Biochemist: An arginine stands out among the leucines and isoleucines on the strands of this site. The target is a ferrous iron transporter FeoA-like domain-containing protein: MIPLAIASEGETLRIVSIRGGRGIMRRLADLGLVPGSIVKIIKSVGRGPILLEVKGSRIALGRGVCMKVFVEVGS

The starting 80-residue minibinder is: EPYLVLPDGEVETADLLRALRPFRGPAADAFRRALRASPDRVRIAPLDEDGDPDEPAVLDRERGDFVNPRAVPASALRRQ

A model of the two together, with the target as the first chain:
């Protein structure tokens, strides 16, 4: 598994684990980002936020927290 | 405007595209292109490593890329 922040654009990814405290876990869960969730990187923009698609919604998520979200390729 | 400070929350895609119009560079072009393929609204969550909004995502017009908000004048970071 690898951090979401370094995963490839266009691939469908599944969240395996999230490394962080209860605050980060709660905020991500409110955005639909929990272990088992399917996400797709739409665009990874330089040093900026990463644009994701999850459950039909688009979220530009800060790169810092994307280093704490671990994924694997595939569904 | 020398900087674009992304909000934290839901924003109309058209408003973001309008704000990006004067920005150039590969990061701005990529972001603009992705937004044109996005729904009418997108959510921006510039979370720090602890999941709290700590520092906004800031696009620098001159550099054409996102920059460290600590190096940006405080007046540019204000919300009006």
């Amino acid at each position: 598994m690898i951090p979401l922040a370094i995963a490839s654009e266009g691939e469908t990814l599944r969240i395996v684990s999230i490394r962080g405290g209860r605050g980060i876990m709660r905020r991500l869960a409110d955005l639909g980002l929990v272990p088992g969730s399917i996400v797709k990187i739409i665009k990874s923009v330089g040093r900026g936020p990463i644009l994701l698609e999850v459950k039909g919604s688009r979220i530009a998520l800060g790169r810092g927290v994307c280093m704490k979200v671990f994924v694997e390729v595939g569904s | 405007e020398p900087y674009l400070v992304l909000p934290d929350g839901e924003v109309e895609t058209a408003d973001l595209l309008r704000a990006l119009r004067p920005f150039r560079g590969p990061a701005a072009d990529a972001f603009r292109r992705a937004l044109r393929a996005s729904p009418d609204r997108v959510r921006i969550a510039p979370l720090d490593e602890d999941g709290d909004p700590d520092e906004p995502a800031v696009l620098d017009r001159e550099r054409g890329d996102f920059v460290n908000p600590r190096a940006v004048p405080a007046s540019a970071l204000r919300r009006q």

How should I take the outcomes?

Structural biologist: The structures and binding effects, however believable, are computed rather than measured. Each candidate is compared with its parent, the best design so far.

Biochemist: What do P39K and L47I do?

Structural biologist: Predicted binding is reduced. Neither the start nor this candidate, with its two loop changes, is placed reliably on the target, so contacts cannot say why.

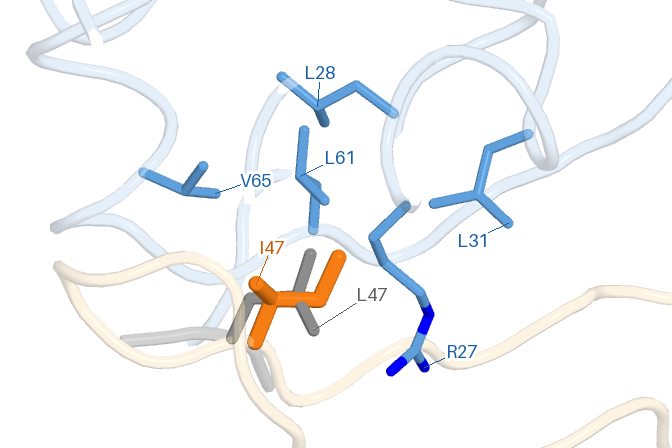
L47I near target Arg27, Leu31 and Val65, with the old side chain gray, the new one orange and target residues blue. Only one of the repeated predictions is pictured each time, with dashes for its possible hydrogen bonds; the text follows the consensus of the predictions, so the two can differ.

Biochemist: And F31L with P46M?

Structural biologist: Predicted affinity increases greatly, making this the parent. A definite pose appears, with Leu31 on the binder's second helix against target Val45, and loop residue Met46 against target Gly62. Either change could be responsible.

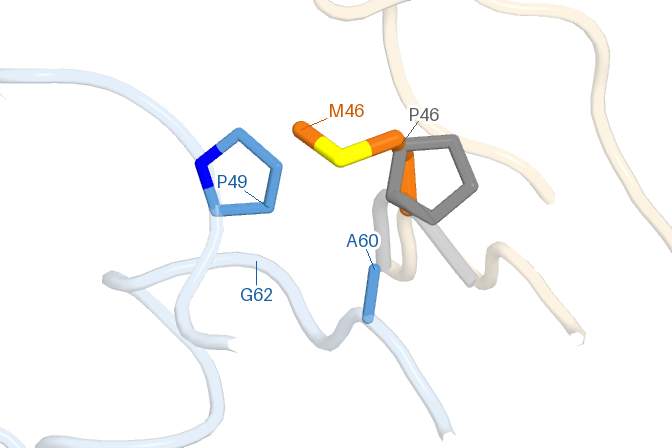
P46M beside target Pro49, Ala60 and Gly62.

Biochemist: What about I44W and M46F?

Structural biologist: That candidate is a much poorer predicted binder. Both aromatics reach target Pro49, but Arg43 on the binder's third strand loses its backbone hydrogen bond to target Arg58. The bulk may pry the paired strands apart.

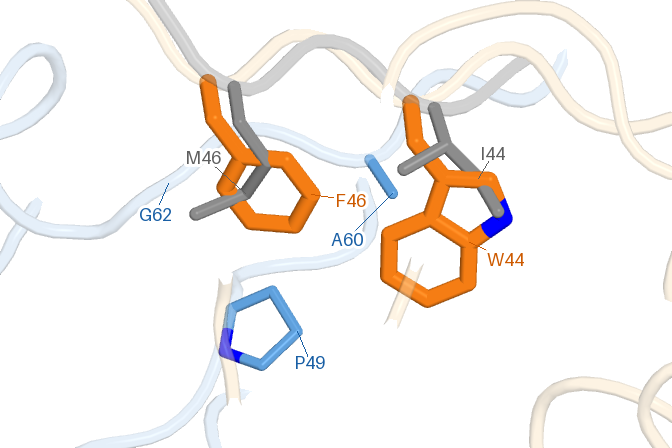
I44W and M46F with target Pro49, Ala60 and Gly62.

Biochemist: A34Q together with R43W?

Structural biologist: They are expected to reduce affinity sharply. In the parent, Ala34 meets target Lys43, while Arg43 lies against target Leu31 and pairs with the backbone of target Arg58 and Ala60. The candidate has no dependable placement.

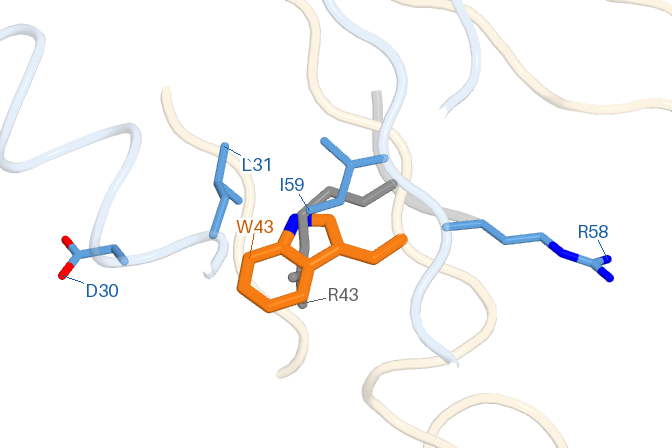
R43W near target Asp30, Leu31, Arg58 and Ile59.

Biochemist: And R43F alone?

Structural biologist: It is far less likely to bind, by the model, and its pose is uncertain too. Although the strand pairing uses backbone atoms, the side chain seems to matter: flexible arginine may fit beside target Leu31 where a ring cannot.

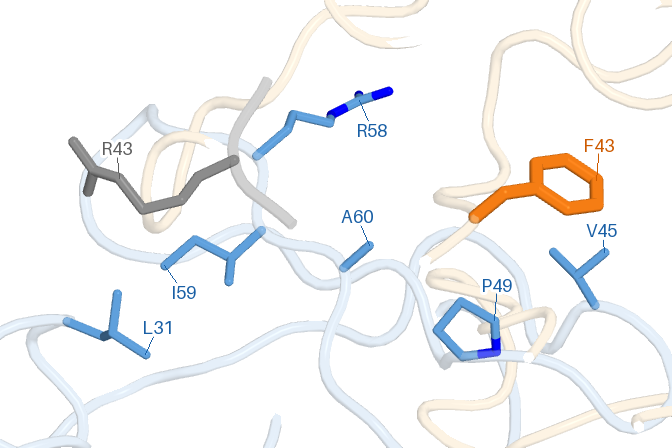
R43F laid onto the parent's pose, near target Leu31, Arg58 and Ala60.

Biochemist: How do E49W and D65L fare?

Structural biologist: Predicted affinity decreases steeply, and no clear pose remains. Binder Glu49 only grazes the target in the parent, whereas Asp65, on the fifth strand, hydrogen-bonds to the backbone of target Arg47. Leucine's side chain cannot do that, though the tryptophan may share the blame.

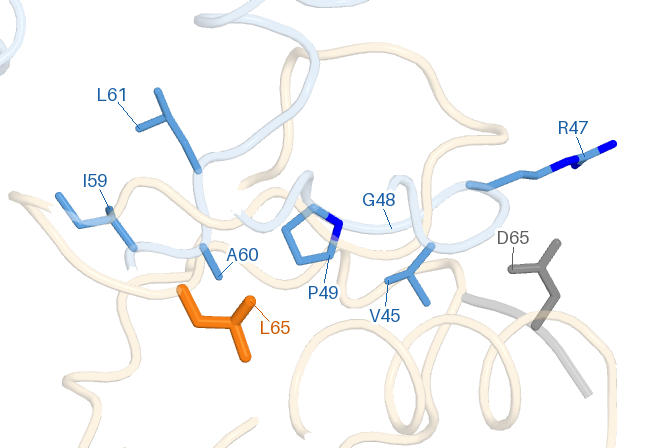
D65L laid onto the parent's pose, near target Arg47, Gly48 and Pro49.

Biochemist: What of M46P with E55D?

Structural biologist: Predicted binding is greatly reduced. Proline hardly reaches target Gly62, and neighbouring binder Leu47 leaves target Ile24. Binder position 55 makes no lasting contact either way, so the proline is the likelier cause.

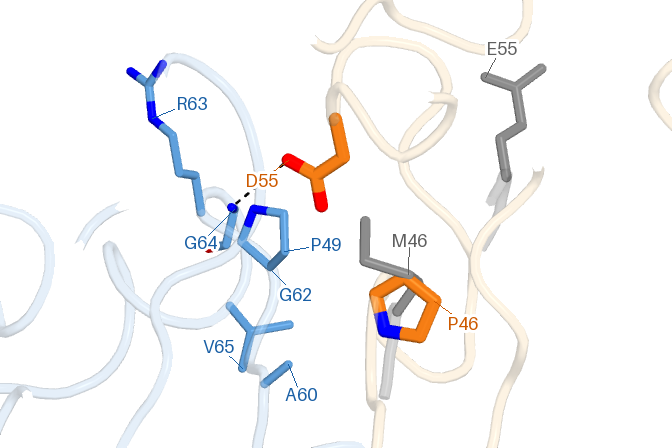
M46P and E55D, with target Pro49, Gly62 and Val65.

Biochemist: F66Q?

Structural biologist: This is a far poorer predicted binder. Phe66, on the binder's fifth strand, covers the target loop at Val45, Arg47, Gly48 and Pro49. Glutamine keeps only Arg47 and Gly48, suggesting that the valine and proline need a broad nonpolar partner.

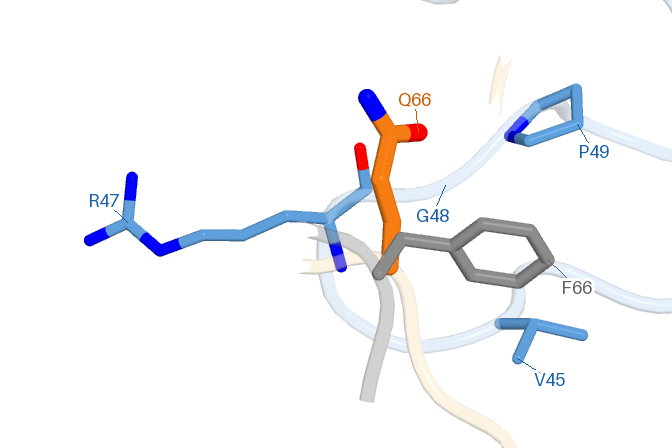
F66Q with target Val45, Arg47, Gly48 and Pro49.

Biochemist: And D48A with F66Y?

Structural biologist: Predicted affinity decreases. Tyrosine merely brushes target Pro49, and alanine gives up the aspartate's faint contacts with target Ile24 and Val65. The added hydroxyl may suit this patch badly, but the two effects are not separated.

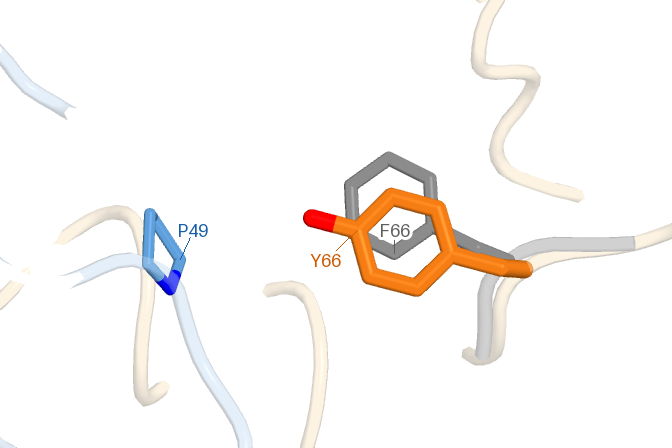
F66Y near target Pro49, with the parent laid onto the candidate's pose.

Biochemist: What does R33E do?

Structural biologist: It is expected to enhance affinity, and it is carried forward. Arg33, on the binder's second helix, puts a positive charge near target Lys43. Glutamate forms no steady contact in this candidate, so the gain probably comes from relieving repulsion.

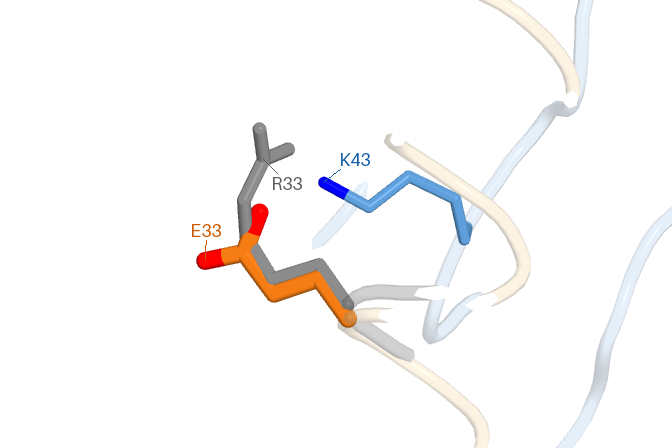
R33E beside target Lys43.

Biochemist: How about V42T?

Structural biologist: Predicted binding is much reduced. Val42, on the binder's third strand, rests against target Arg58, while threonine only skims it and target Leu51. The two side chains are similar in shape, so the cost probably lies in swapping a methyl for a hydroxyl.

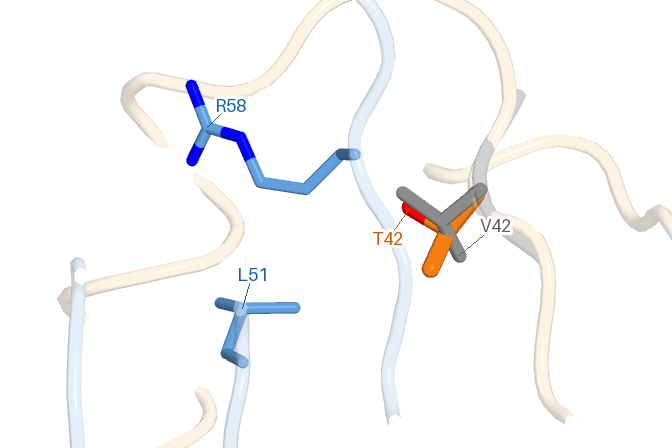
V42T with target Leu51 and Arg58.

Biochemist: And M46N?

Structural biologist: The candidate is less likely to bind, by the model. Asparagine loses the contact with target Gly62, and binder Ala45 loses its backbone hydrogen bond to that glycine. Methionine's long, pliable, nonpolar chain may hold down the strand's end in a way asparagine, proline and phenylalanine do not.

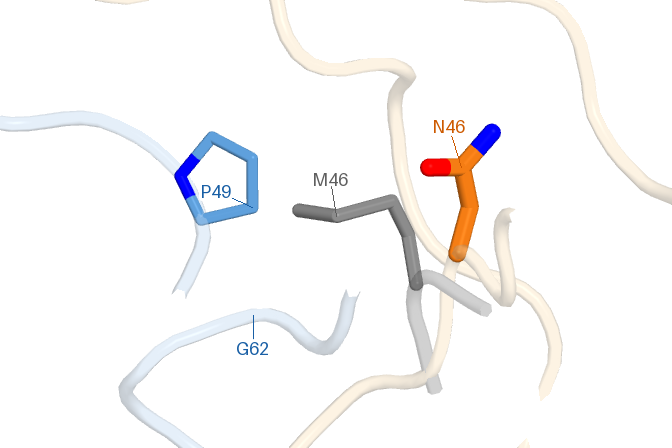
M46N near target Pro49 and Gly62.

Biochemist: What happens with A30G and A34F?

Structural biologist: Predicted binding is improved, and this becomes the parent. On the second helix, Phe34 trades alanine's contact with target Lys43 for target Ile42, Leu51, Leu52 and Arg58, a largely hydrophobic patch suited to a ring. Gly30 retains little contact, while binder Glu33 gains a salt bridge to target Lys43 and binder Leu31 settles on target Leu51.

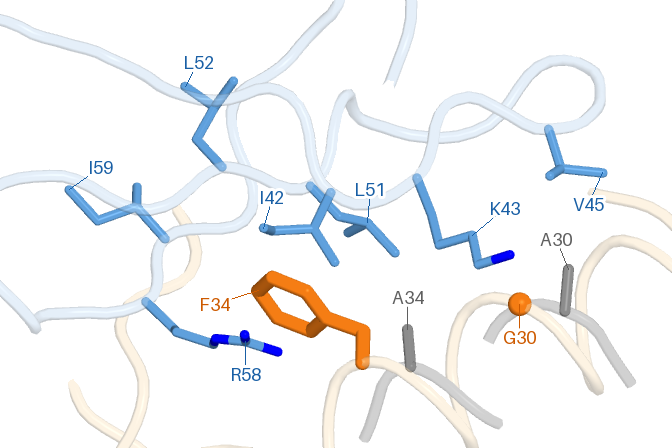
A30G and A34F with target Ile42, Lys43, Leu51, Leu52 and Arg58.

Biochemist: P39D plus E49N?

Structural biologist: These loop changes are expected to reduce affinity. Binder Pro39 leans on target Arg58, but aspartate only grazes target Gly56. Asn49 still meets target Lys68, though without glutamate's complementary charge. Either loss could matter.

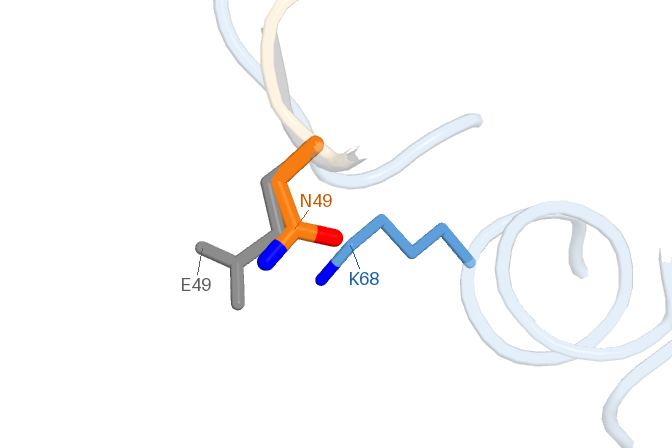
E49N beside target Lys68.

Biochemist: And R21A with G30A?

Structural biologist: Predicted binding is essentially unchanged, so the parent stays. Position 21, on the binder's first helix, has no stable target contact, and Ala30 regains target Lys43 and Val45 without evident benefit. That points to Phe34, more than Gly30, as the source of the earlier gain.

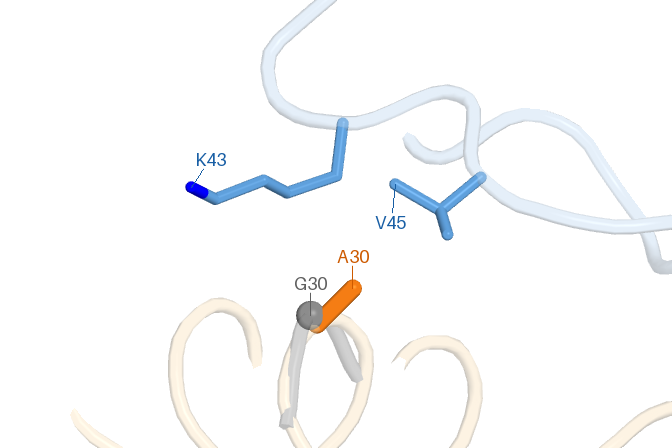
G30A with target Lys43 and Val45.

Biochemist: What about A27K and L31I?

Structural biologist: They give a poorer predicted binder. Binder Lys27 reaches target Val45, but Ile31 has only a glancing contact with target Leu51, and binder Asp65 loses its hydrogen bond to target Arg47. Isoleucine branches close to the backbone and may fit this helix less well, although it is not tested alone.

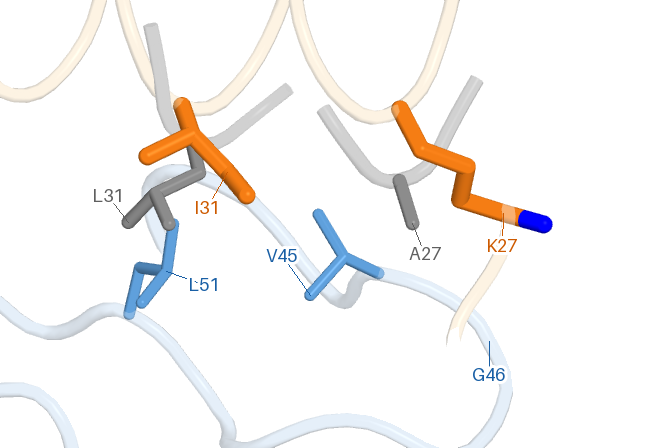
A27K and L31I near target Val45, Gly46 and Leu51.

Biochemist: And D50W with G51N?

Structural biologist: Predicted affinity decreases greatly. Gly51, in a binder loop, makes a backbone hydrogen bond to target Arg27, whereas asparagine lies against target Ile24 and Val65. The pose shifts, and binder Glu33 loses its salt bridge. The loop may need glycine's flexibility, or may not accommodate tryptophan.

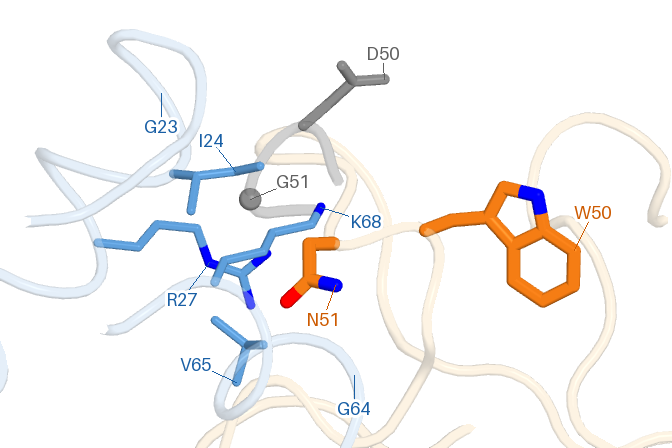
D50W and G51N with target Ile24, Arg27 and Val65.

Biochemist: Which candidate ranks highest overall?

Structural biologist: The one carrying A30G, F31L, R33E, A34F and P46M. It is a far better predicted binder than the start, with a confidently modelled interface: EPYLVLPDGEVETADLLRALRPFRGPAADGLREFLRASPDRVRIAMLDEDGDPDEPAVLDRERGDFVNPRAVPASALRRQ

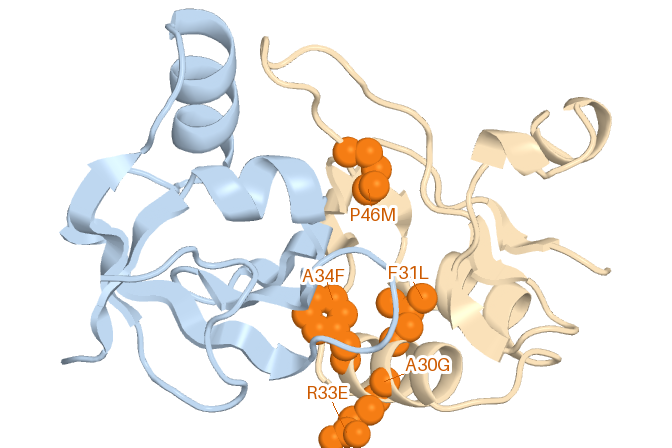
The whole final complex, with the target pale blue, the binder pale orange and side chains that differ from the start as orange spheres.

Biochemist: So what does this target want from a binder?

Structural biologist: The predictions favor a strand whose backbone, at binder Arg43 and Ala45, pairs with target Arg58, Ala60 and Gly62. Along it they prefer nonpolar Val42, flexible Arg43, moderately sized Ile44 and, just beyond, pliable Met46.

On the binder's second helix, they favor an aromatic at 34 for the patch around target Leu51, leucine at 31, and an acid at 33 facing target Lys43. Binder Asp65 and Phe66 hold the target loop from Arg47 to Pro49, one by a hydrogen bond and the other with a nonpolar ring. In the binder's loops, Pro39 meets target Arg58, Leu47 and Gly51 meet target Arg27, and Glu49 sits by target Lys68.

The predictions argue against aromatics at binder position 43, polar replacements at 42, 46 or 66, and a positive charge at 33. Less certainly, because those changes come in pairs, they also disfavor added bulk at 44 and 46, or at 50 and 51.